Target, a DUF7674 domain-containing protein from Pirellulaceae (possibly just one domain of it): MIDRAEMMQAIVSSCPAFAADYDAFVAEWKDESEIPYYLALGGFAQYVISLLETADRLRLQAAFEMIERLHIEGDKYVREAATTGILESLQNTSLHSQTKPDQFLEFLRPVSLRYWRKLEEFWEKGTIITDD

Starting binder, a nanobody (VHH): DVQLVESGGGLVQPGGSLRLSCAASGDIGSINMMGWYRQAPGKQRELVATIMRAGSAEYADSVKGRFTISRDNAKNTVYLQMNSLRPEDTAVYYCNAVELFPGFKFARYWGQGTLVTVSS

Here is the predicted structure of the unmutated complex.
């Protein structure tokens, strides 16, 4: 079970090329008593988008395998964070310059794809996102 | 650009309630996260609560069960409902927004703060 305290370490371990960006993010919040984990996950989403921009398929596969692990092995907090911290940010068209969210569909694993679709429904109809 | 204006602070007795509001102007559709921080005199500014565009929220342990953050995207407004207030909740409360941009860029926006005093 991956919990809140382990989440970012697990991500960086699975996606080591993100480590420098994560360290820069942590340094920006050094004057705060707590790191906003959802914002750090927004940083991971920016990293994943950069992989799409450079067509780095191996790292994209590793990133989405990690996201799937968060949905399967995460506790309630981590599962929600994977959806509303990571997937939500990947769907944010403001973070894409020459890419678009639908390009991630081929990389989404089965559980993460279900949550991806729940997010789409939320944006279209306001449907509350529930845990499986 | 995003500008944040807080309101709703004041003096309240222990056990009381206050509702803070933060009205945002500008392009709010690009804001990934909104939230509230607080700073008491002589202390480090601390996170109170955050809320994502789809409404998922996170709370500091010290306020869980007592504070509720909510977001009304149609009004470009974030709220903090503060119940069961304690003297240690006394602080200036700051609205915060974070906008993420392509290329690992982000911007942090802060309101000017609203004072909450919990005292008998």

The site was a mostly helical face of the target. The binder's CDR2 lay against target Tyr38, Tyr77, Glu80, Thr84, Glu88, Phe122 and Trp123. CDR3 covered a stretch including target Asp21, Trp29, Leu39, Gln46 and Leu95, while CDR1 and the framework reached the loop carrying target Asp31, Glu32 and Pro36. Numbering runs sequentially along each chain and follows no antibody scheme.

All structures and binding changes here were computed, and none was observed in an experiment. Each variant was made from the best design up to that point, the parent sequence, and compared with it.

## Variant 1: Glu58Lys

Binder Glu58, in CDR2, packed against target Tyr77 and hydrogen-bonded to it. When lysine was introduced, predicted binding was essentially unchanged, so glutamate stayed.

Lys58 still touched Tyr77, and it added packing and a hydrogen bond with target Tyr38 and a salt bridge to target Glu80. It gave up the Tyr77 hydrogen bond, and binder Ser56 lost contact with Tyr38. The gains and losses may simply have cancelled.

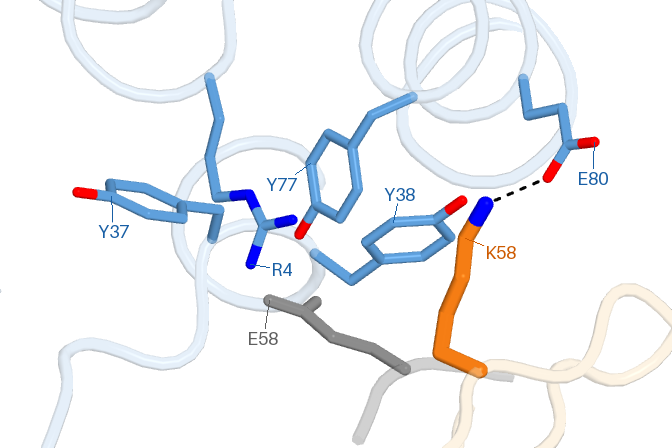
Glu58Lys with target Arg4, Tyr38, Tyr77 and Glu80, showing the old side chain in gray, the new one in orange and the target's residues in blue. Each close-up shows one of several predicted models, with close polar atoms joined by dashes; the description keeps to bonds found in a majority of the models.

## Variant 2: Leu100Pro

Binder Leu100, in CDR3, rested on target Leu39, Gly42 and Leu95. According to the prediction, the proline variant bound about as well as the parent sequence, and it was not kept.

Of those three contacts, Pro100 retained only Leu95. The backbones of binder Gly103 and Phe104 gained hydrogen bonds to target Gln46, however, so an adjustment of the loop may have offset the lost hydrophobic packing.

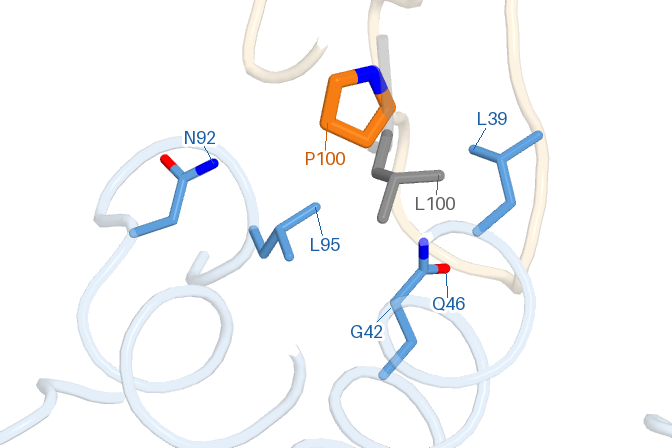
Leu100Pro with target Leu39, Gly42, Gln46 and Leu95.

## Variant 3: Phe101Leu

Binder Phe101, also in CDR3, hydrogen-bonded to target Gln46 through its backbone. The computed verdict on leucine was favorable, and this variant became the parent sequence.

Leu101 only grazed target Gln46 and Leu95. Binder Phe104 gained a backbone hydrogen bond to Gln46, while Pro102 lost contact with Leu95. Shedding a ring that did little packing may have let the loop settle, but the contacts offered no clear explanation.

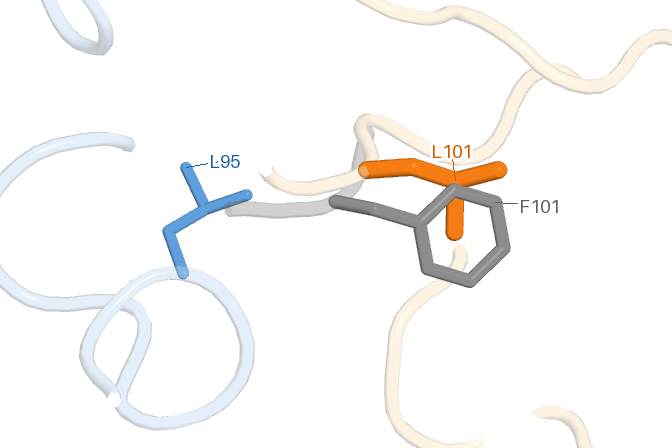
Phe101Leu with target Leu95.

## Variant 4: Ala54Gly

Binder Ala54, in CDR2, packed on target Phe122 and made a backbone hydrogen bond to target Glu88. With glycine in its place, predicted binding fell sharply, and alanine was retained.

The complex could not be modelled with confidence, leaving no new contacts to interpret. Glycine removes the methyl group and makes the backbone more flexible, and either change could have unsettled this part of the loop.

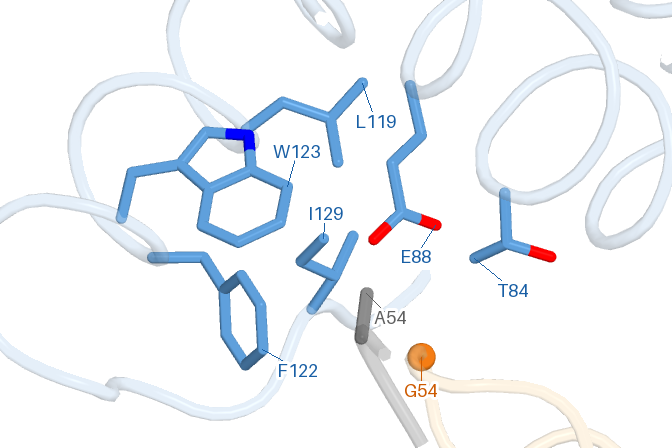
Ala54Gly with target Thr84, Glu88, Phe122 and Trp123.

## Variant 5: Glu58Asp

In the current parent sequence, binder Glu58 formed a salt bridge with target Arg4, packed on Tyr38 and Tyr77, and hydrogen-bonded to Tyr77. The aspartate variant was predicted to bind far better and was carried forward.

Asp58 made the same contacts. Elsewhere, binder Met33 gained packing on target Tyr38, and framework Arg45 gained a salt bridge to target Glu32. Aspartate is one methylene shorter, so it plausibly held the same charge in place with less flexibility and allowed a snugger fit.

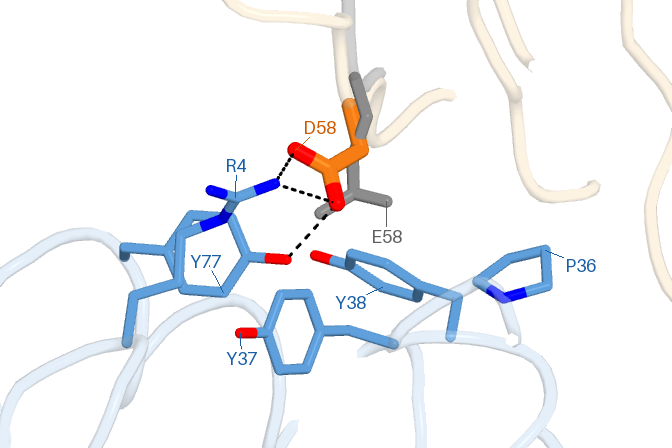
Glu58Asp with target Arg4, Tyr37, Tyr38 and Tyr77.

## Variant 6: Ser56Ile

Binder Ser56, in CDR2, sat against target Tyr38, Glu80 and Thr84 and hydrogen-bonded to the last two. Isoleucine was judged strongly detrimental to predicted binding and was dropped.

Ile56 touched the same three residues without either hydrogen bond. In CDR1, Asn32 lost a hydrogen bond to target Ser89, and Met33 came off target Pro36 and Tyr38. The branched side chain may have been too large for the space, shifting the binder.

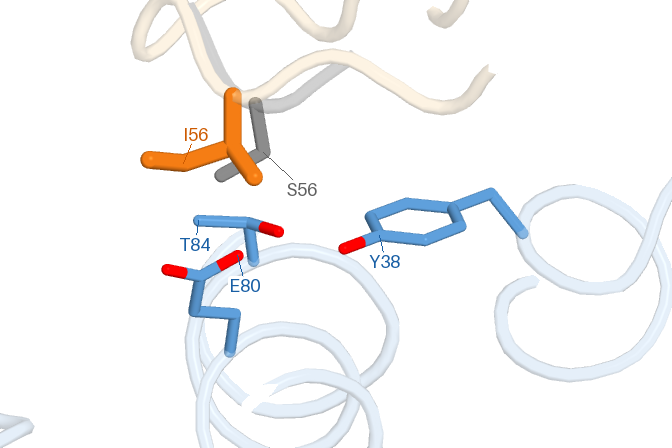
Ser56Ile with target Tyr38, Glu80 and Thr84.

## Variant 7: Phe104Tyr

Binder Phe104, in CDR3, packed on target Asp21, Gln46 and Tyr47. When it became tyrosine, modelled binding was much weaker, so phenylalanine stayed.

Tyr104 kept that packing and added hydrogen bonds to target Asp21 and Ser50, which looked attractive on paper. However, binder Phe106 lost contact with target Glu28, and Met33 with target Tyr38. Accommodating the hydroxyl and stripping its water may have cost more than the bonds returned, though the size of the drop was hard to explain.

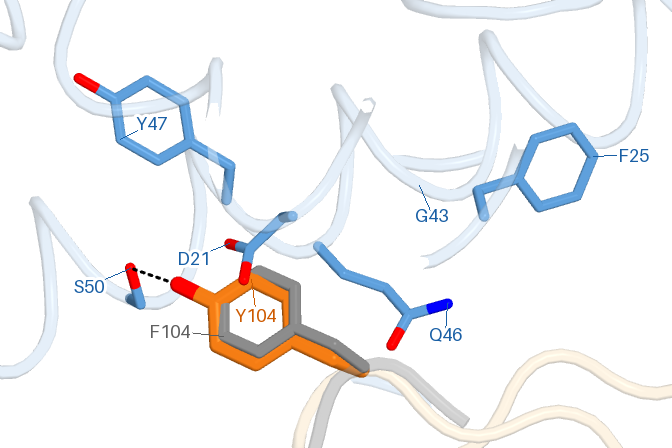
Phe104Tyr with target Asp21, Gln46, Tyr47 and Ser50.

## Variant 8: Ser56Lys

This substitution replaced the binder serine that touched target Tyr38 and hydrogen-bonded to Glu80 and Thr84. According to the prediction, the lysine variant bound far worse than the parent sequence, and it was discarded.

Lys56 contacted all three and even formed a salt bridge with Glu80. Meanwhile, binder Asp58 lost its salt bridge to target Arg4, and Met33 again left Tyr38. A complementary charge apparently could not compensate for the added bulk.

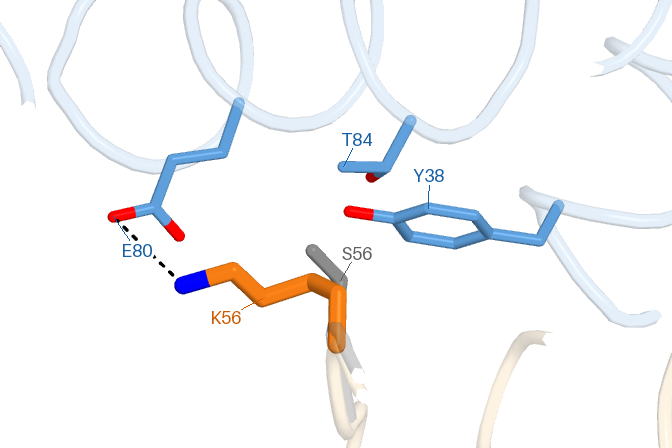
Ser56Lys with target Tyr38, Glu80 and Thr84.

## Variant 9: Lys105Ile

Binder Lys105, in CDR3, made only glancing contact with target Gln46. The computed verdict on isoleucine was unfavorable, and lysine remained.

Ile105 was just as peripheral, so local contacts did not explain the result. Among more distant changes, binder Arg45 lost its salt bridge to target Glu32. A flexible, charged residue may suit this seemingly exposed spot on the loop better than a branched hydrophobic one.

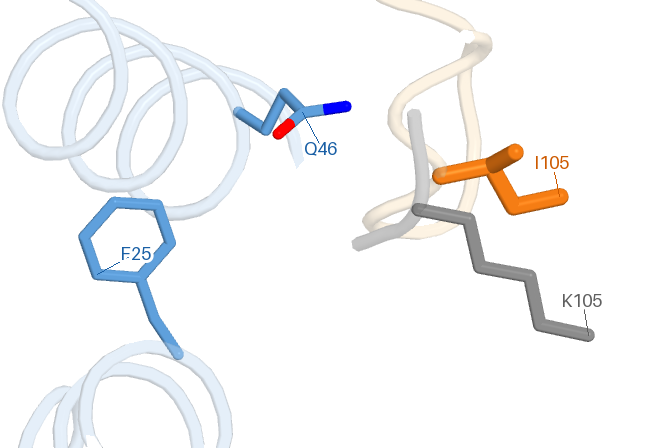
Lys105Ile with target Phe25 and Gln46.

## Variant 10: Asp58Leu

Binder Asp58 paired with target Arg4, hydrogen-bonded to Tyr77 and packed on both Tyr38 and Tyr77. Introducing leucine greatly weakened predicted binding, so the parent sequence stood.

Leu58 kept only the packing on Tyr77, and binder Met33 lost target Pro36 and Tyr38. Leucine branches like aspartate but cannot form its salt bridge or hydrogen bond, which suggested that the carboxylate itself mattered.

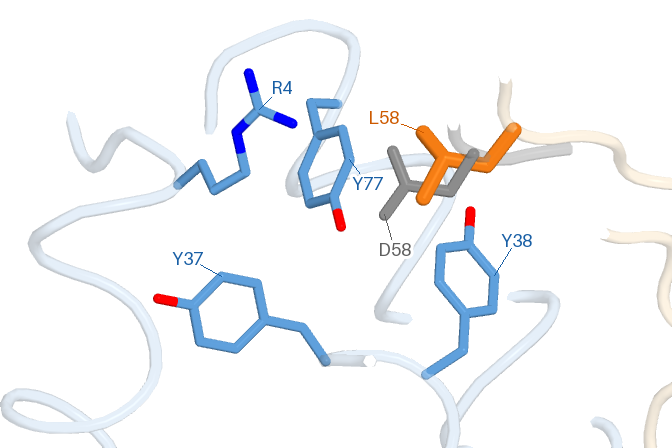
Asp58Leu with target Arg4, Tyr38 and Tyr77.

## Variant 11: Ser56Leu

Leucine was next to replace binder Ser56, with its packing on target Tyr38 and hydrogen bonds to Glu80 and Thr84. The variant was predicted to bind much less well and was set aside.

Leu56 touched target Glu80 and Ala81, having lost Tyr38 and Thr84, and binder Met52 came away from target Glu88. This again pointed to crowding, although the missing hydroxyl remained a possible cause.

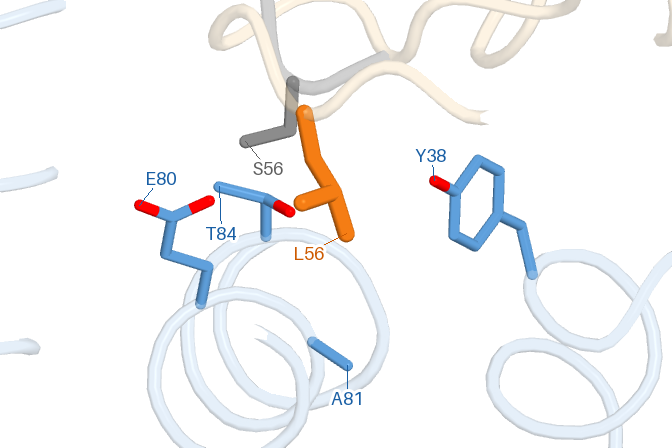
Ser56Leu with target Tyr38, Glu80, Ala81 and Thr84.

## Variant 12: Ser56Gly

Here binder Ser56 lost its side chain altogether, including the hydroxyl beside target Tyr38, Glu80 and Thr84. The substitution was computed to be beneficial, and the variant became the parent sequence.

Gly56 hardly contacted those residues, but binder Ala54 gained packing on target Thr84 and Trp123. Serine's hydrogen bonds were therefore dispensable, as was the bond from binder Asn32 to target Ser89, lost in every position 56 variant. Size best fitted the whole series, with glycine probably letting CDR2 lie closer to the target.

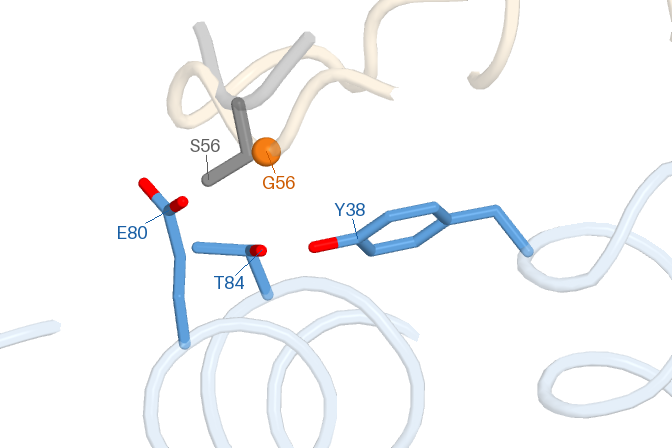
Ser56Gly with target Tyr38, Glu80 and Thr84.

## Variant 13: Phe104Ile

Binder Phe104 now packed on target Asp21, Gly43 and Gln46, with a backbone hydrogen bond to Gln46. When isoleucine was introduced, predicted binding barely moved, and phenylalanine was kept.

Ile104 preserved all of these contacts and also touched target Tyr47. Together with the tyrosine result, this suggested that the position did not need an aromatic ring but was sensitive to extra length or polarity.

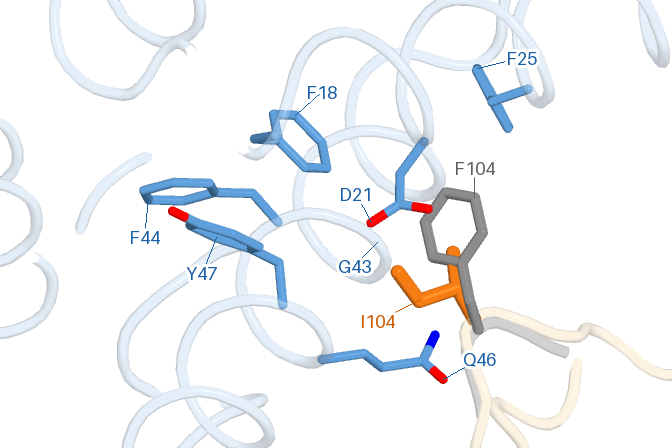
Phe104Ile with target Asp21, Gly43, Gln46 and Tyr47.

## Variant 14: Arg53Lys

Binder Arg53, in CDR2, lay on target Trp123 and hydrogen-bonded to Glu88 through its backbone. According to the prediction, the lysine variant bound much like the parent sequence, which was left unchanged.

Lys53 reproduced both contacts. The backbone bond needed no particular side chain, and either long, positively charged residue could presumably lie along the tryptophan ring.

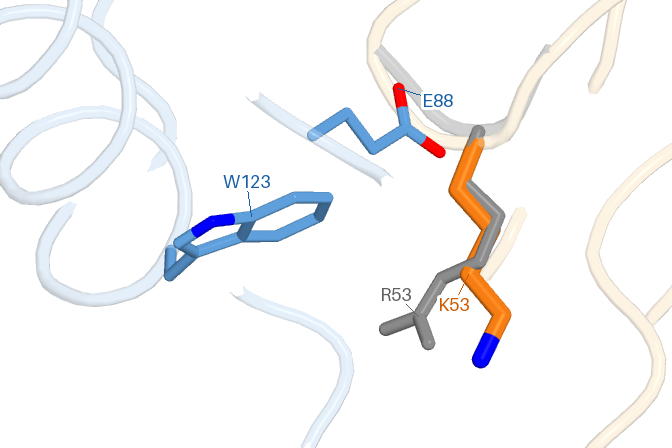
Arg53Lys with target Glu88 and Trp123.

## Variant 15: Met33Ile

Binder Met33, in CDR1, packed on target Pro36 and Tyr38. The computed verdict on isoleucine was neutral, so methionine stayed.

Ile33 held on to Tyr38 and exchanged Pro36 for target Leu39. This looked like an even trade within a hydrophobic patch that accepted either shape.

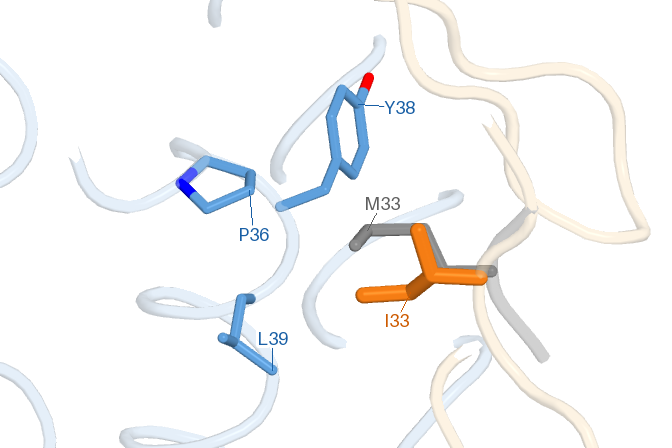
Met33Ile with target Pro36, Tyr38 and Leu39.

## Variant 16: Asp58Lys

This substitution reversed the charge of binder Asp58, the partner of target Arg4, Tyr38 and Tyr77. With lysine there, predicted binding was far weaker, and aspartate was retained.

Lys58 only packed on Tyr77, without the Glu80 salt bridge or Tyr38 hydrogen bond it had found in variant 1. Binder Ala54 also lost target Thr84. The earlier neutral result was no contradiction: lysine had then replaced a less favorable glutamate that was not yet paired with Arg4. Here it removed an established salt bridge and gained nothing comparable.

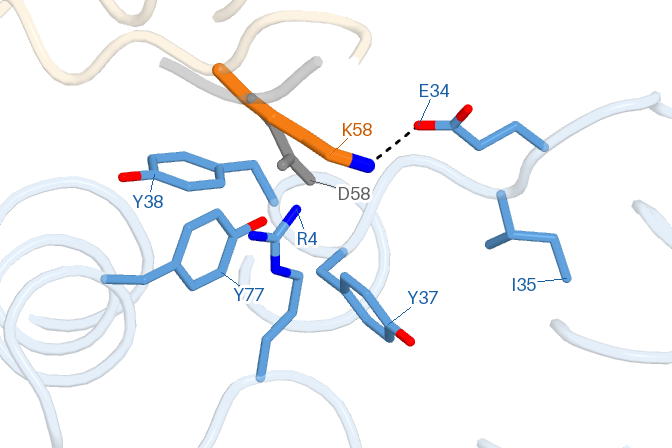
Asp58Lys with target Arg4, Tyr38 and Tyr77.

## The best design and the target's preferences

The best design was variant 12, which combined Phe101Leu, Glu58Asp and Ser56Gly. It had a confidently modelled interface and was predicted to bind far better than the starting nanobody.

Final sequence: DVQLVESGGGLVQPGGSLRLSCAASGDIGSINMMGWYRQAPGKQRELVATIMRAGGADYADSVKGRFTISRDNAKNTVYLQMNSLRPEDTAVYYCNAVELLPGFKFARYWGQGTLVTVSS

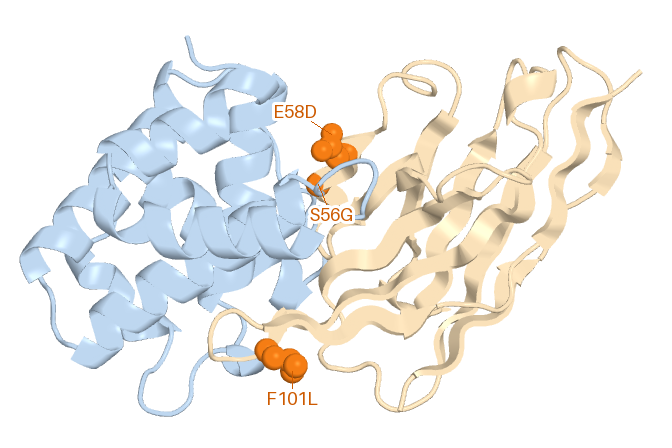
The whole final complex, with the target in pale blue, the binder in pale orange and the side chains that differ from the start as orange spheres.

The predictions were most demanding in CDR2. They favored aspartate at binder position 58, facing target Arg4, Tyr38 and Tyr77, and glycine at 56, beside target Glu80 and Thr84. They also favored keeping Ala54 against target Thr84, Phe122 and Trp123, with the backbone of binder residues 53 and 54 bonded to target Glu88. Arginine or lysine served at 53.

CDR1 and CDR3 allowed more choice. Methionine or isoleucine suited position 33 against target Tyr38, leucine or proline suited 100 against target Leu95, and phenylalanine or isoleucine suited 104 beside target Gln46. Leucine was preferred to phenylalanine at 101. Binder Phe106, on target Phe25 and Leu39, and Arg108, on target Trp29 and Glu32, also contributed contacts but were never varied.

The predictions argued against bulk at 56, glycine at 54, leucine or lysine in place of Asp58, tyrosine at 104 and isoleucine at 105. Overall, they favored a compact, close-fitting CDR2 with one well-placed negative charge over larger side chains that offered extra polar bonds.